Side-chain changes in a minibinder for a bacterial AtuA-like protein

The target is a bacterial AtuA-like ferredoxin-fold domain-containing protein: MRIQLVRIAHARGGDKGDKADLGLFAYDVATYAVLKREVSAERVAAHFAGIAKGKVECFPLDNLLALKFVLHEALDGGAARSLRSDNLGKSLAAGLLRMEIEVPDDFPLRHPGPI

The starting design is a 94-residue minibinder: SKELYEELYEELLKIFKKFGMPIEFADIILDVVVDFMEKYKFEDDEEMEFIIDILLDAVFERLGPDDKDEKKFNKVKKKVKKVVRKFLKKIRNN

The two are predicted to dock like this:
């Protein structure tokens, strides 16, 4: 079945300068294995292609069941839009959770959706 | 340098003991730093510091999502970041 990430994970966002950072957090090892396989830097780059103009990097934290992403050049309109706004990071975190992935039909879901 | 990693660990232990937090948190942070230094090479000190800072944010997201102690956790997180940055500067100068 095809689901939004929000159904099985939570996310946090931040930004500094022209970069945004997104944390994607799994609740258990089985979910983390799904996230690590399905949510690649390439998938995240494609998902944000209209917003993030630079590369996307992924830093897995296996012992925390978390993936950290850095979106380079995540700002349109230059530095003025980057006025240390938590709203950009929070908006991108919510945007990440809207990404759809394929999971087994009986995979446990933890949150309502879609969002 | 083994000696620099031991110094980092001891400084982390002091922070968690001082604030009454589990000393096992120092082990978790050391593991993140060791893994970071093994996996990644950075050309720029500012980029290296940015990446380690956001990895440490993920650590604290896992360790303590508690609103009652938010000020305490933010203070501890800032101290941990300073200690880790000091360590990174020492390792790159050697």
């Amino acid at each position: 079945m095809r689901i939004q990430l929000v159904r099985i994970a939570h996310a946090r966002g931040g930004d500094k300068g022209d970069k945004a950072d997104l944390g994607l957090f799994a609740y258990d090892v089985a979910t983390y294995a799904v996230l690590k396989r399905e949510v690649s830097a390439e998938r995240v780059a494609a998902h944000f292609a209209g917003i993030a103009k630079g590369k996307v990097e992924c830093f897995p934290l296996d012992n925390l069941l978390a993936l950290k992403f850095v979106l380079h050049e995540a700002l349109d309109g230059g530095a003025a839009r980057s006025l240390r706004s938590d709203n950009l990071g929070k908006s991108l975190a919510a945007g990440l959770l809207r990404m759809e992935i394929e999971v087994p039909d009986d995979f446990p879901l933890r949150h309502p959706g879609p969002i | 340098s083994k000696e620099l990693y031991e110094e980092l660990y001891e400084e982390l232990l002091k922070i968690f003991k001082k604030f009454g937090m589990p000393i096992e948190f120092a082990d978790i942070i050391l593991d993140v730093v060791v893994d970071f230094m093994e996996k990644y090479k950075f050309e720029d000190d500012e980029e290296m510091e940015f990446i380690i800072d956001i990895l440490l944010d993920a650590v604290f997201e896992r360790l303590g999502p508690d609103d009652k102690d938010e000020k305490k956790f933010n203070k501890v997180k800032k101290k941990v970041k300073k200690v880790v940055r000091k360590f990174l500067k020492k390792i790159r100068n050697n």

The target site lies mostly on strands, where hydrophobic Phe25, Phe59, Leu61 and Val70 sit among charged Arg12, Lys16, Lys19, Asp21 and Lys68, with helical Asn63 and Leu64 alongside. The binder meets it chiefly through helix 3. All structures and outcomes here are computed, so they may not reflect real binding.

Each step changes the baseline, meaning the best binder so far.

Step 1. Problem: How would you characterise the predicted impact of p.Ile28Ala, p.Ile51Leu, p.Val59Ala and p.Arg62Tyr together on the bound state?

Solution: It is destabilised. Binder Arg62 lies against target Phe25 and Leu64 and hydrogen-bonds to the backbone of Ala26, Leu64 and Leu65; tyrosine keeps only the Leu64 contact. The alanines withdraw from the target, while Leu51 still meets target Phe59. The lost bonds may matter, but no change is tested alone. The baseline stays.

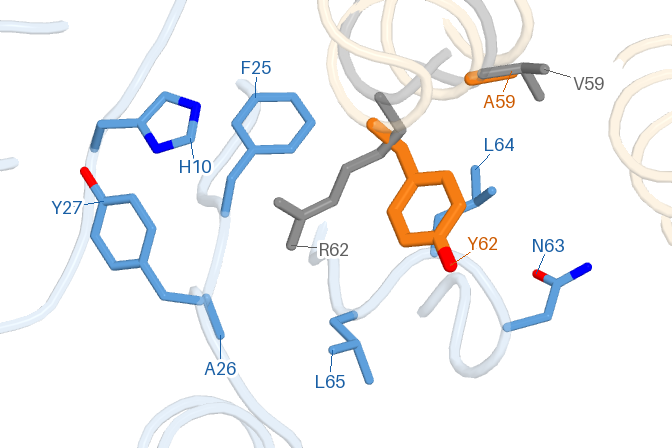
Changes p.Arg62Tyr and p.Val59Ala near target Phe25, Ala26 and Leu64, with old side chains gray, new ones orange and target residues blue. Each close-up shows one of several predicted models, with close polar atoms joined by dashes; the description keeps to bonds found in a majority of the models.

Step 2. Problem: What is the predicted binding consequence of p.Ile51Phe?

Solution: Decline. The drop is large. Both side chains reach target Phe59 from helix 3, but the pose shifts, and binder Ile54 loses its backbone hydrogen bond to target Lys68. The ring is probably too bulky here. Ile51 stays.

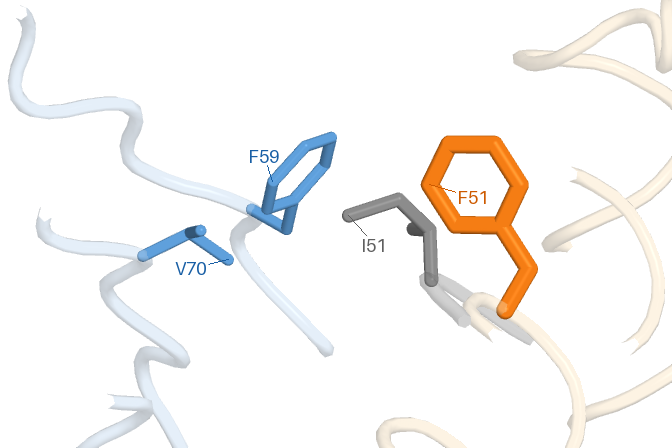
Change p.Ile51Phe beside target Phe59 and Val70.

Step 3. Problem: Is p.Ile54Ala expected to let the binder engage the target more strongly?

Solution: No, less strongly. Alanine keeps this helix 3 position's contacts with target Asp21 and Lys68, and others appear nearby, so the contacts do not explain the result. A methyl group may simply bury less surface. Ile54 stays.

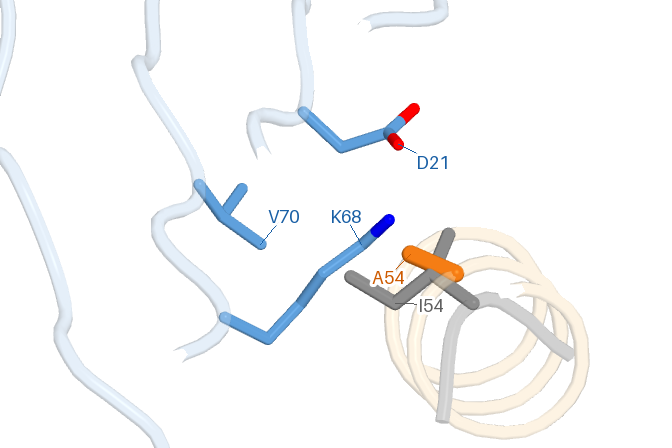
Change p.Ile54Ala beside target Asp21, Lys68 and Val70.

Step 4. Problem: Summarise the predicted binding consequence of p.Glu24Ser, p.Ile28Asp, p.Ala58Thr and p.Arg62Lys together.

Solution: Enhanced binding. In helix 3, Thr58 keeps alanine's contacts with target Phe25 and Lys68, reaches Leu61 and hydrogen-bonds to Lys68. Binder Lys62 retains the bonds to the target backbone at Ala26 and Leu64. In helix 2, Asp28 gains a backbone hydrogen bond with target Asn63, while position 24 still has no lasting contact. Binder Glu61 moves its salt bridge from target Arg12 to Lys68, and binder Asp57 pairs with target Lys16. The credit cannot be divided, and all four changes enter the baseline.

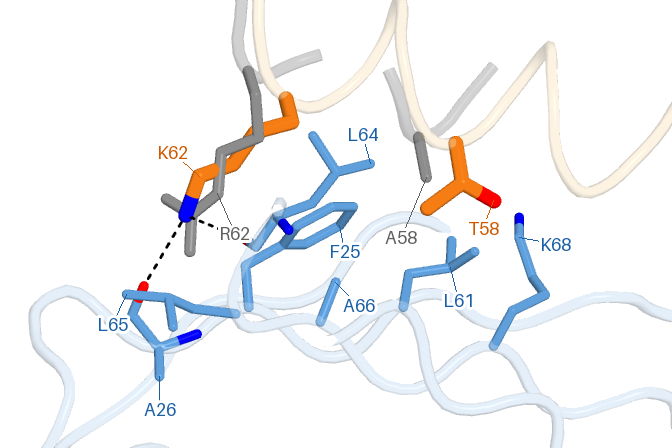
Changes p.Arg62Lys and p.Ala58Thr near target Phe25, Leu61, Leu64 and Lys68.

Step 5. Problem: How would you characterise the modelled impact of p.Asp28His, p.Val32Ala, p.Glu61Lys and p.Lys62Arg together on the bound state?

Solution: It is greatly destabilised, with no reliable placement of the binder. Lysine replaces an acid beside positive target Arg12 and Lys68, and alanine shortens the side chain that meets target Leu61. Either could contribute, though the group hides individual effects. The baseline stays.

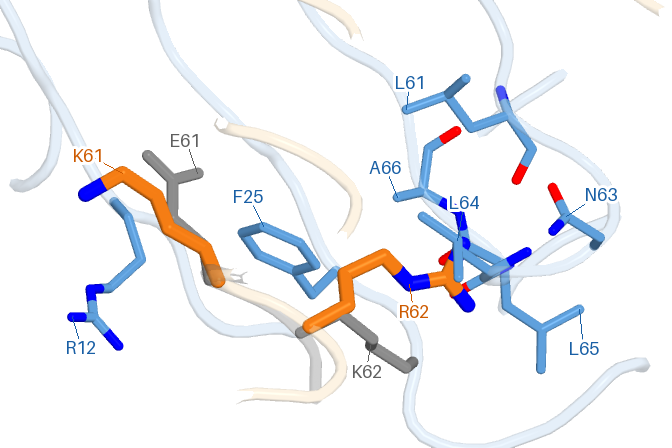
Changes p.Glu61Lys and p.Lys62Arg, overlaid on the baseline pose near target Arg12, Phe25 and Leu64.

Step 6. Problem: What is the expected binding consequence of p.Thr58Leu?

Solution: Decline. It is severe, leaving the pose uncertain. Binder Thr58 nestles among target Phe25, Leu61 and Lys68. Leucine cannot make its hydrogen bond, but neither can the starting alanine, so crowding is the likelier cause. Thr58 stays.

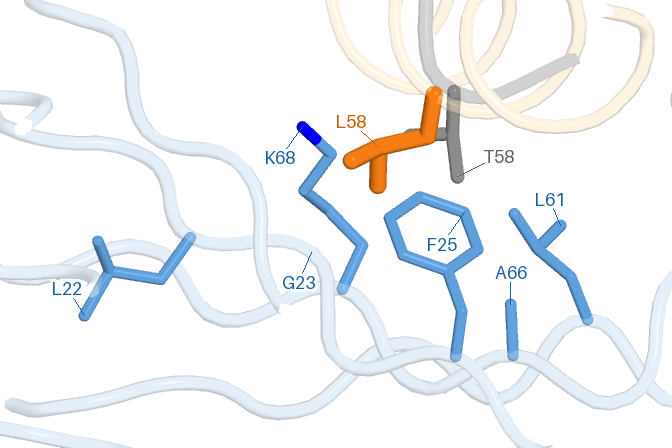
Change p.Thr58Leu, overlaid on the baseline pose near target Phe25, Leu61 and Lys68.

Step 7. Problem: Is p.Lys39Leu predicted to let the binder engage the target more strongly?

Solution: No, far less strongly, and no dependable pose emerges. Lys39, in helix 2, only grazes target Pro60 and Asp62, too little contact to explain this. Its charge may suit the acidic neighbour. Lys39 stays.

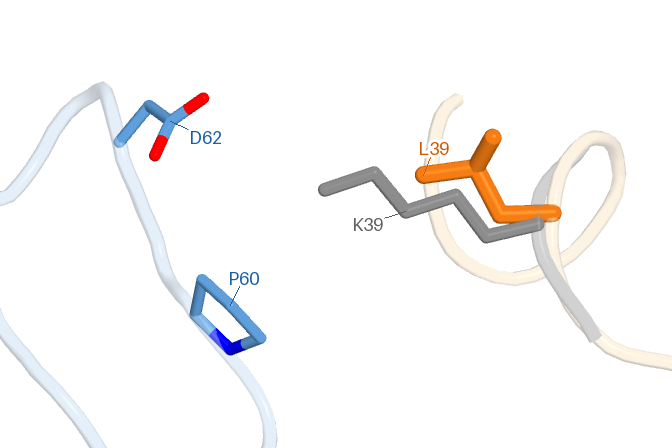
Change p.Lys39Leu, overlaid on the baseline pose near target Pro60 and Asp62.

Step 8. Problem: Summarise the computed binding consequence of p.Tyr40Glu.

Solution: Greatly reduced binding. Tyr40, in a binder loop, rests against target Phe59. Glutamate holds no lasting contact, and the binder moves. A charged side chain is probably a poor substitute for a ring beside this hydrophobic residue. Tyr40 stays.

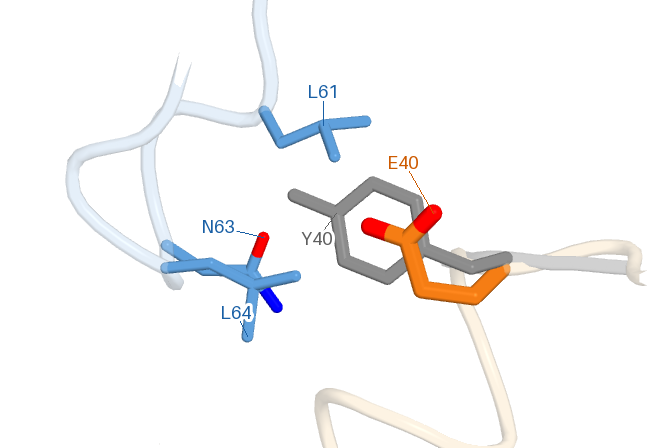
Change p.Tyr40Glu, with the old binder overlaid on the new pose near target Leu61, Asn63 and Leu64.

Step 9. Problem: How would you characterise the expected impact of p.Phe50Ile, p.Ile51Ser, p.Ile54Lys and p.Glu61Asp together on the bound state?

Solution: It is greatly destabilised, and the binder cannot be placed with confidence. Helix 3 gives up a ring beside target Lys16 and Lys19, turns polar opposite Phe59, puts positive charge near Lys68 and shortens the acid that pairs with Lys68. Any of these could be responsible. The baseline stays.

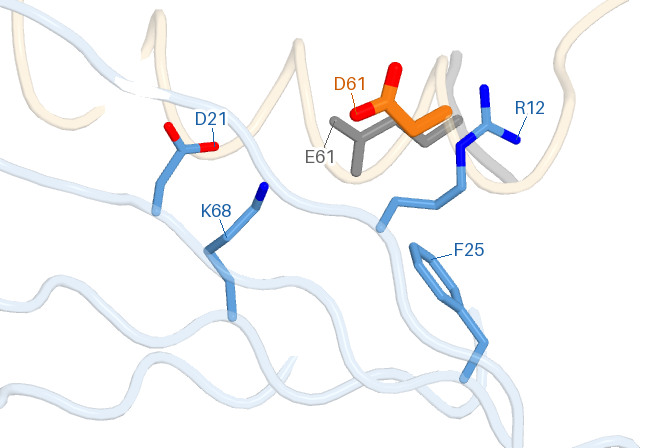
Change p.Glu61Asp, overlaid on the baseline pose near target Arg12, Asp21, Phe25 and Lys68.

Step 10. Problem: What is the modelled binding consequence of p.Glu61Pro?

Solution: Decline. It is steep, with no trustworthy pose. Binder Glu61 touches target Arg12 and Phe25 and forms a salt bridge with Lys68. Proline removes the charge and, lacking a backbone NH, may also distort helix 3. Glu61 stays.

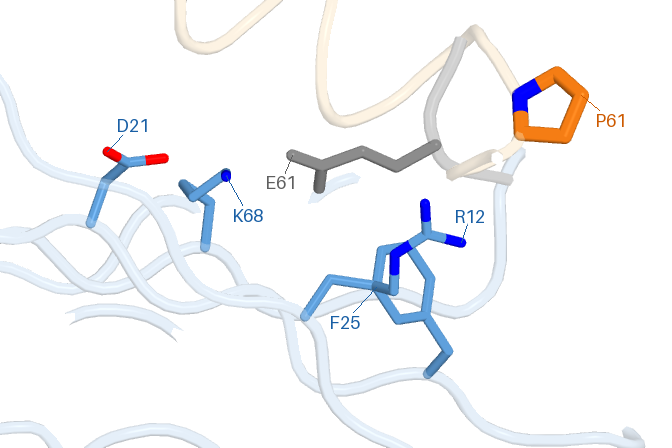
Change p.Glu61Pro, overlaid on the baseline pose near target Arg12, Phe25 and Lys68.

Step 11. Problem: Are p.Tyr40Asn, p.Glu46Asp, p.Thr58Ala and p.Phe73Leu together expected to let the binder engage the target more strongly?

Solution: No, less strongly. Binder Asn40 only brushes target Phe59, and Ala58 loses threonine's contact with target Leu61 and hydrogen bond to Lys68. Binder positions 46 and 73 stay clear of the target. The interface losses are plausible causes, but are not separated here. The baseline stays.

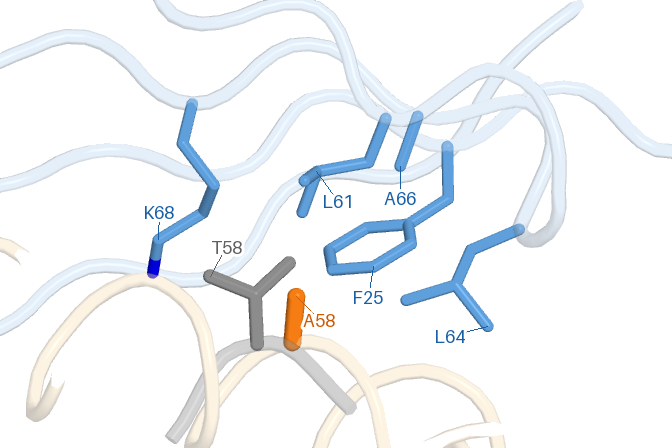
Change p.Thr58Ala beside target Phe25, Leu61 and Lys68.

Step 12. Problem: Summarise the predicted binding consequence of p.Phe50Tyr.

Solution: Enhanced binding. This helix 3 ring keeps target Lys19 and trades Lys16 for Val70. The binder also loses Asp28's bond to target Asn63 and Asp57's salt bridge to target Lys16, so the contacts do not readily explain the gain. A hydroxyl may suit these partly charged surroundings. Tyr50 joins the baseline.

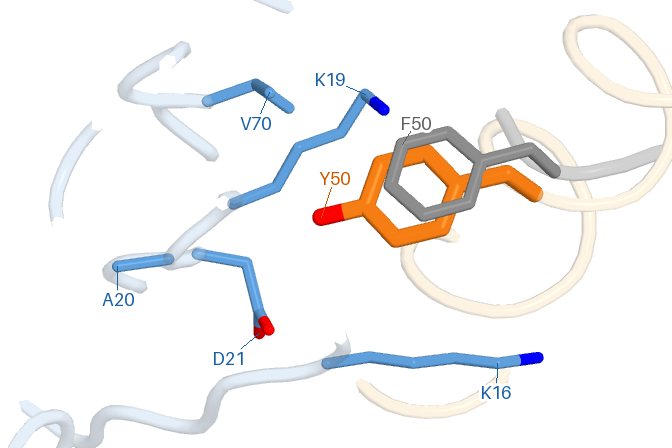
Change p.Phe50Tyr beside target Lys16, Lys19 and Val70.

Step 13. Problem: How would you characterise the computed impact of p.Tyr40Asn alone on the bound state?

Solution: It is destabilised. Asparagine scarcely reaches target Phe59, and binder Glu61 loses touch with target Phe25, although binder Asp28 regains its bond. Together with step 8, this suggests that the loop needs tyrosine's broad ring against Phe59. Tyr40 stays.

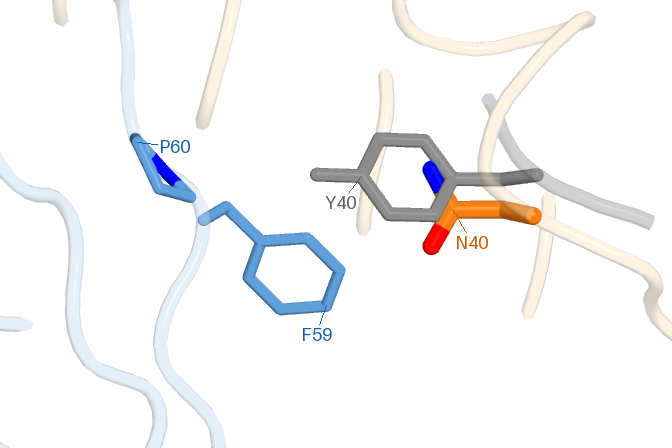
Change p.Tyr40Asn beside target Phe59 and Pro60.

Step 14. Problem: What is the expected binding consequence of p.Glu61Lys alone?

Solution: Decline. The loss is large. The salt bridge to target Lys68 and the contact with Phe25 disappear, and the new lysine sits against like-charged target Arg12. Despite nearby target Asp21, this spot appears to prefer an acid. Glu61 stays.

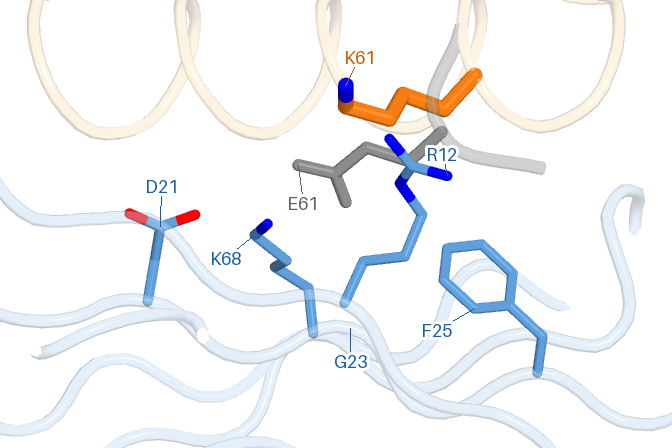
Change p.Glu61Lys among target Arg12, Asp21, Phe25 and Lys68.

Step 15. Problem: On the present baseline, is p.Ile54Ala predicted to let the binder engage the target more strongly?

Solution: No, less strongly. Isoleucine touches target Asp21 and Lys68, whereas alanine now reaches only Asp21. As in step 3, the larger side chain probably fills the space better. Ile54 stays.

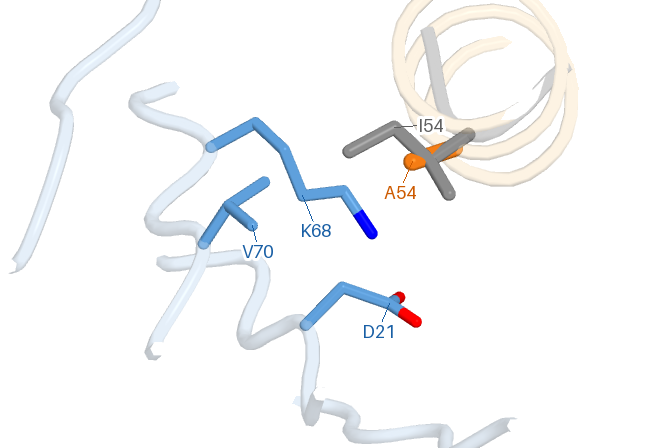
Change p.Ile54Ala near target Asp21, Lys68 and Val70.

Step 16. Problem: Summarise the modelled binding consequence of p.Val32Ala.

Solution: Greatly reduced binding. Val32 meets target Leu61 from helix 2, while alanine merely skims Asn63. Binder Leu55 also loses target Phe59 and Lys68, and new salt bridges to target Asp62 and Lys16 do not compensate. Valine seems to help seat both helices. Val32 stays.

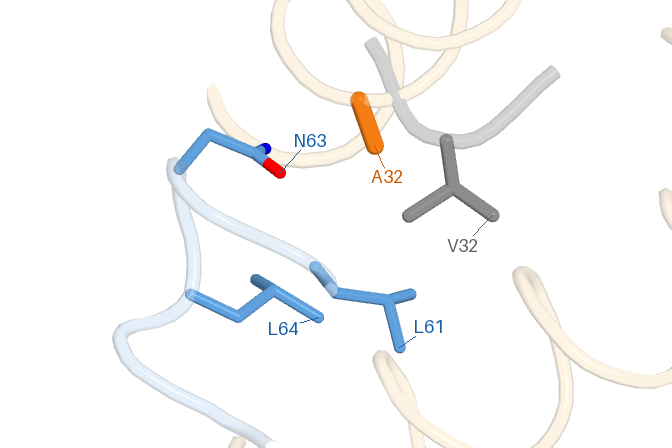
Change p.Val32Ala near target Leu61, Asn63 and Leu64.

The best design carries p.Glu24Ser, p.Ile28Asp, p.Phe50Tyr, p.Ala58Thr and p.Arg62Lys. It is predicted to bind far better than the start, with a confidently modelled interface: SKELYEELYEELLKIFKKFGMPISFADDILDVVVDFMEKYKFEDDEEMEYIIDILLDTVFEKLGPDDKDEKKFNKVKKKVKKVVRKFLKKIRNN

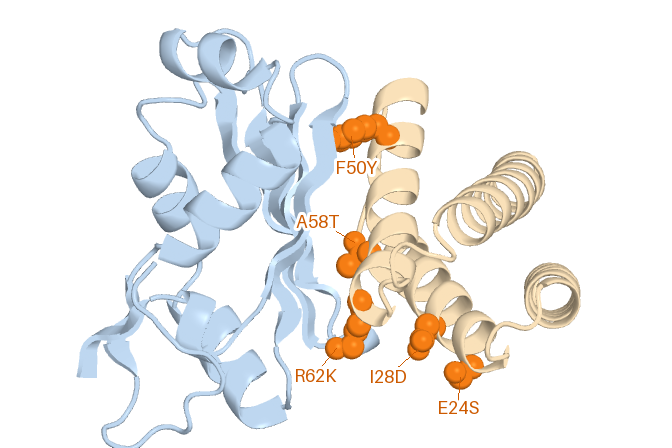
The whole final complex, with the target pale blue, the binder pale orange and side chains that differ from the start as orange spheres.

Against this target, the predictions favor well-fitted hydrophobic cover of Phe59 and Leu61, supplied by binder Val32, Tyr40, Ile51 and Leu55. Along helix 3 they favor tyrosine at 50 beside target Lys19 and Val70, isoleucine at 54 against target Lys68, and glutamate at 61 between target Arg12 and Lys68. The best design also has a small hydrogen-bonding threonine at 58 and a long, basic lysine at 62 reaching the target backbone at Leu64, though both arrive as part of a group.

The predictions argue against shrinking binder positions 32 or 54, adding bulk such as phenylalanine at 51 or leucine at 58, swapping Tyr40 for a smaller polar residue, replacing Lys39 with leucine, and placing positive charge or proline at 61.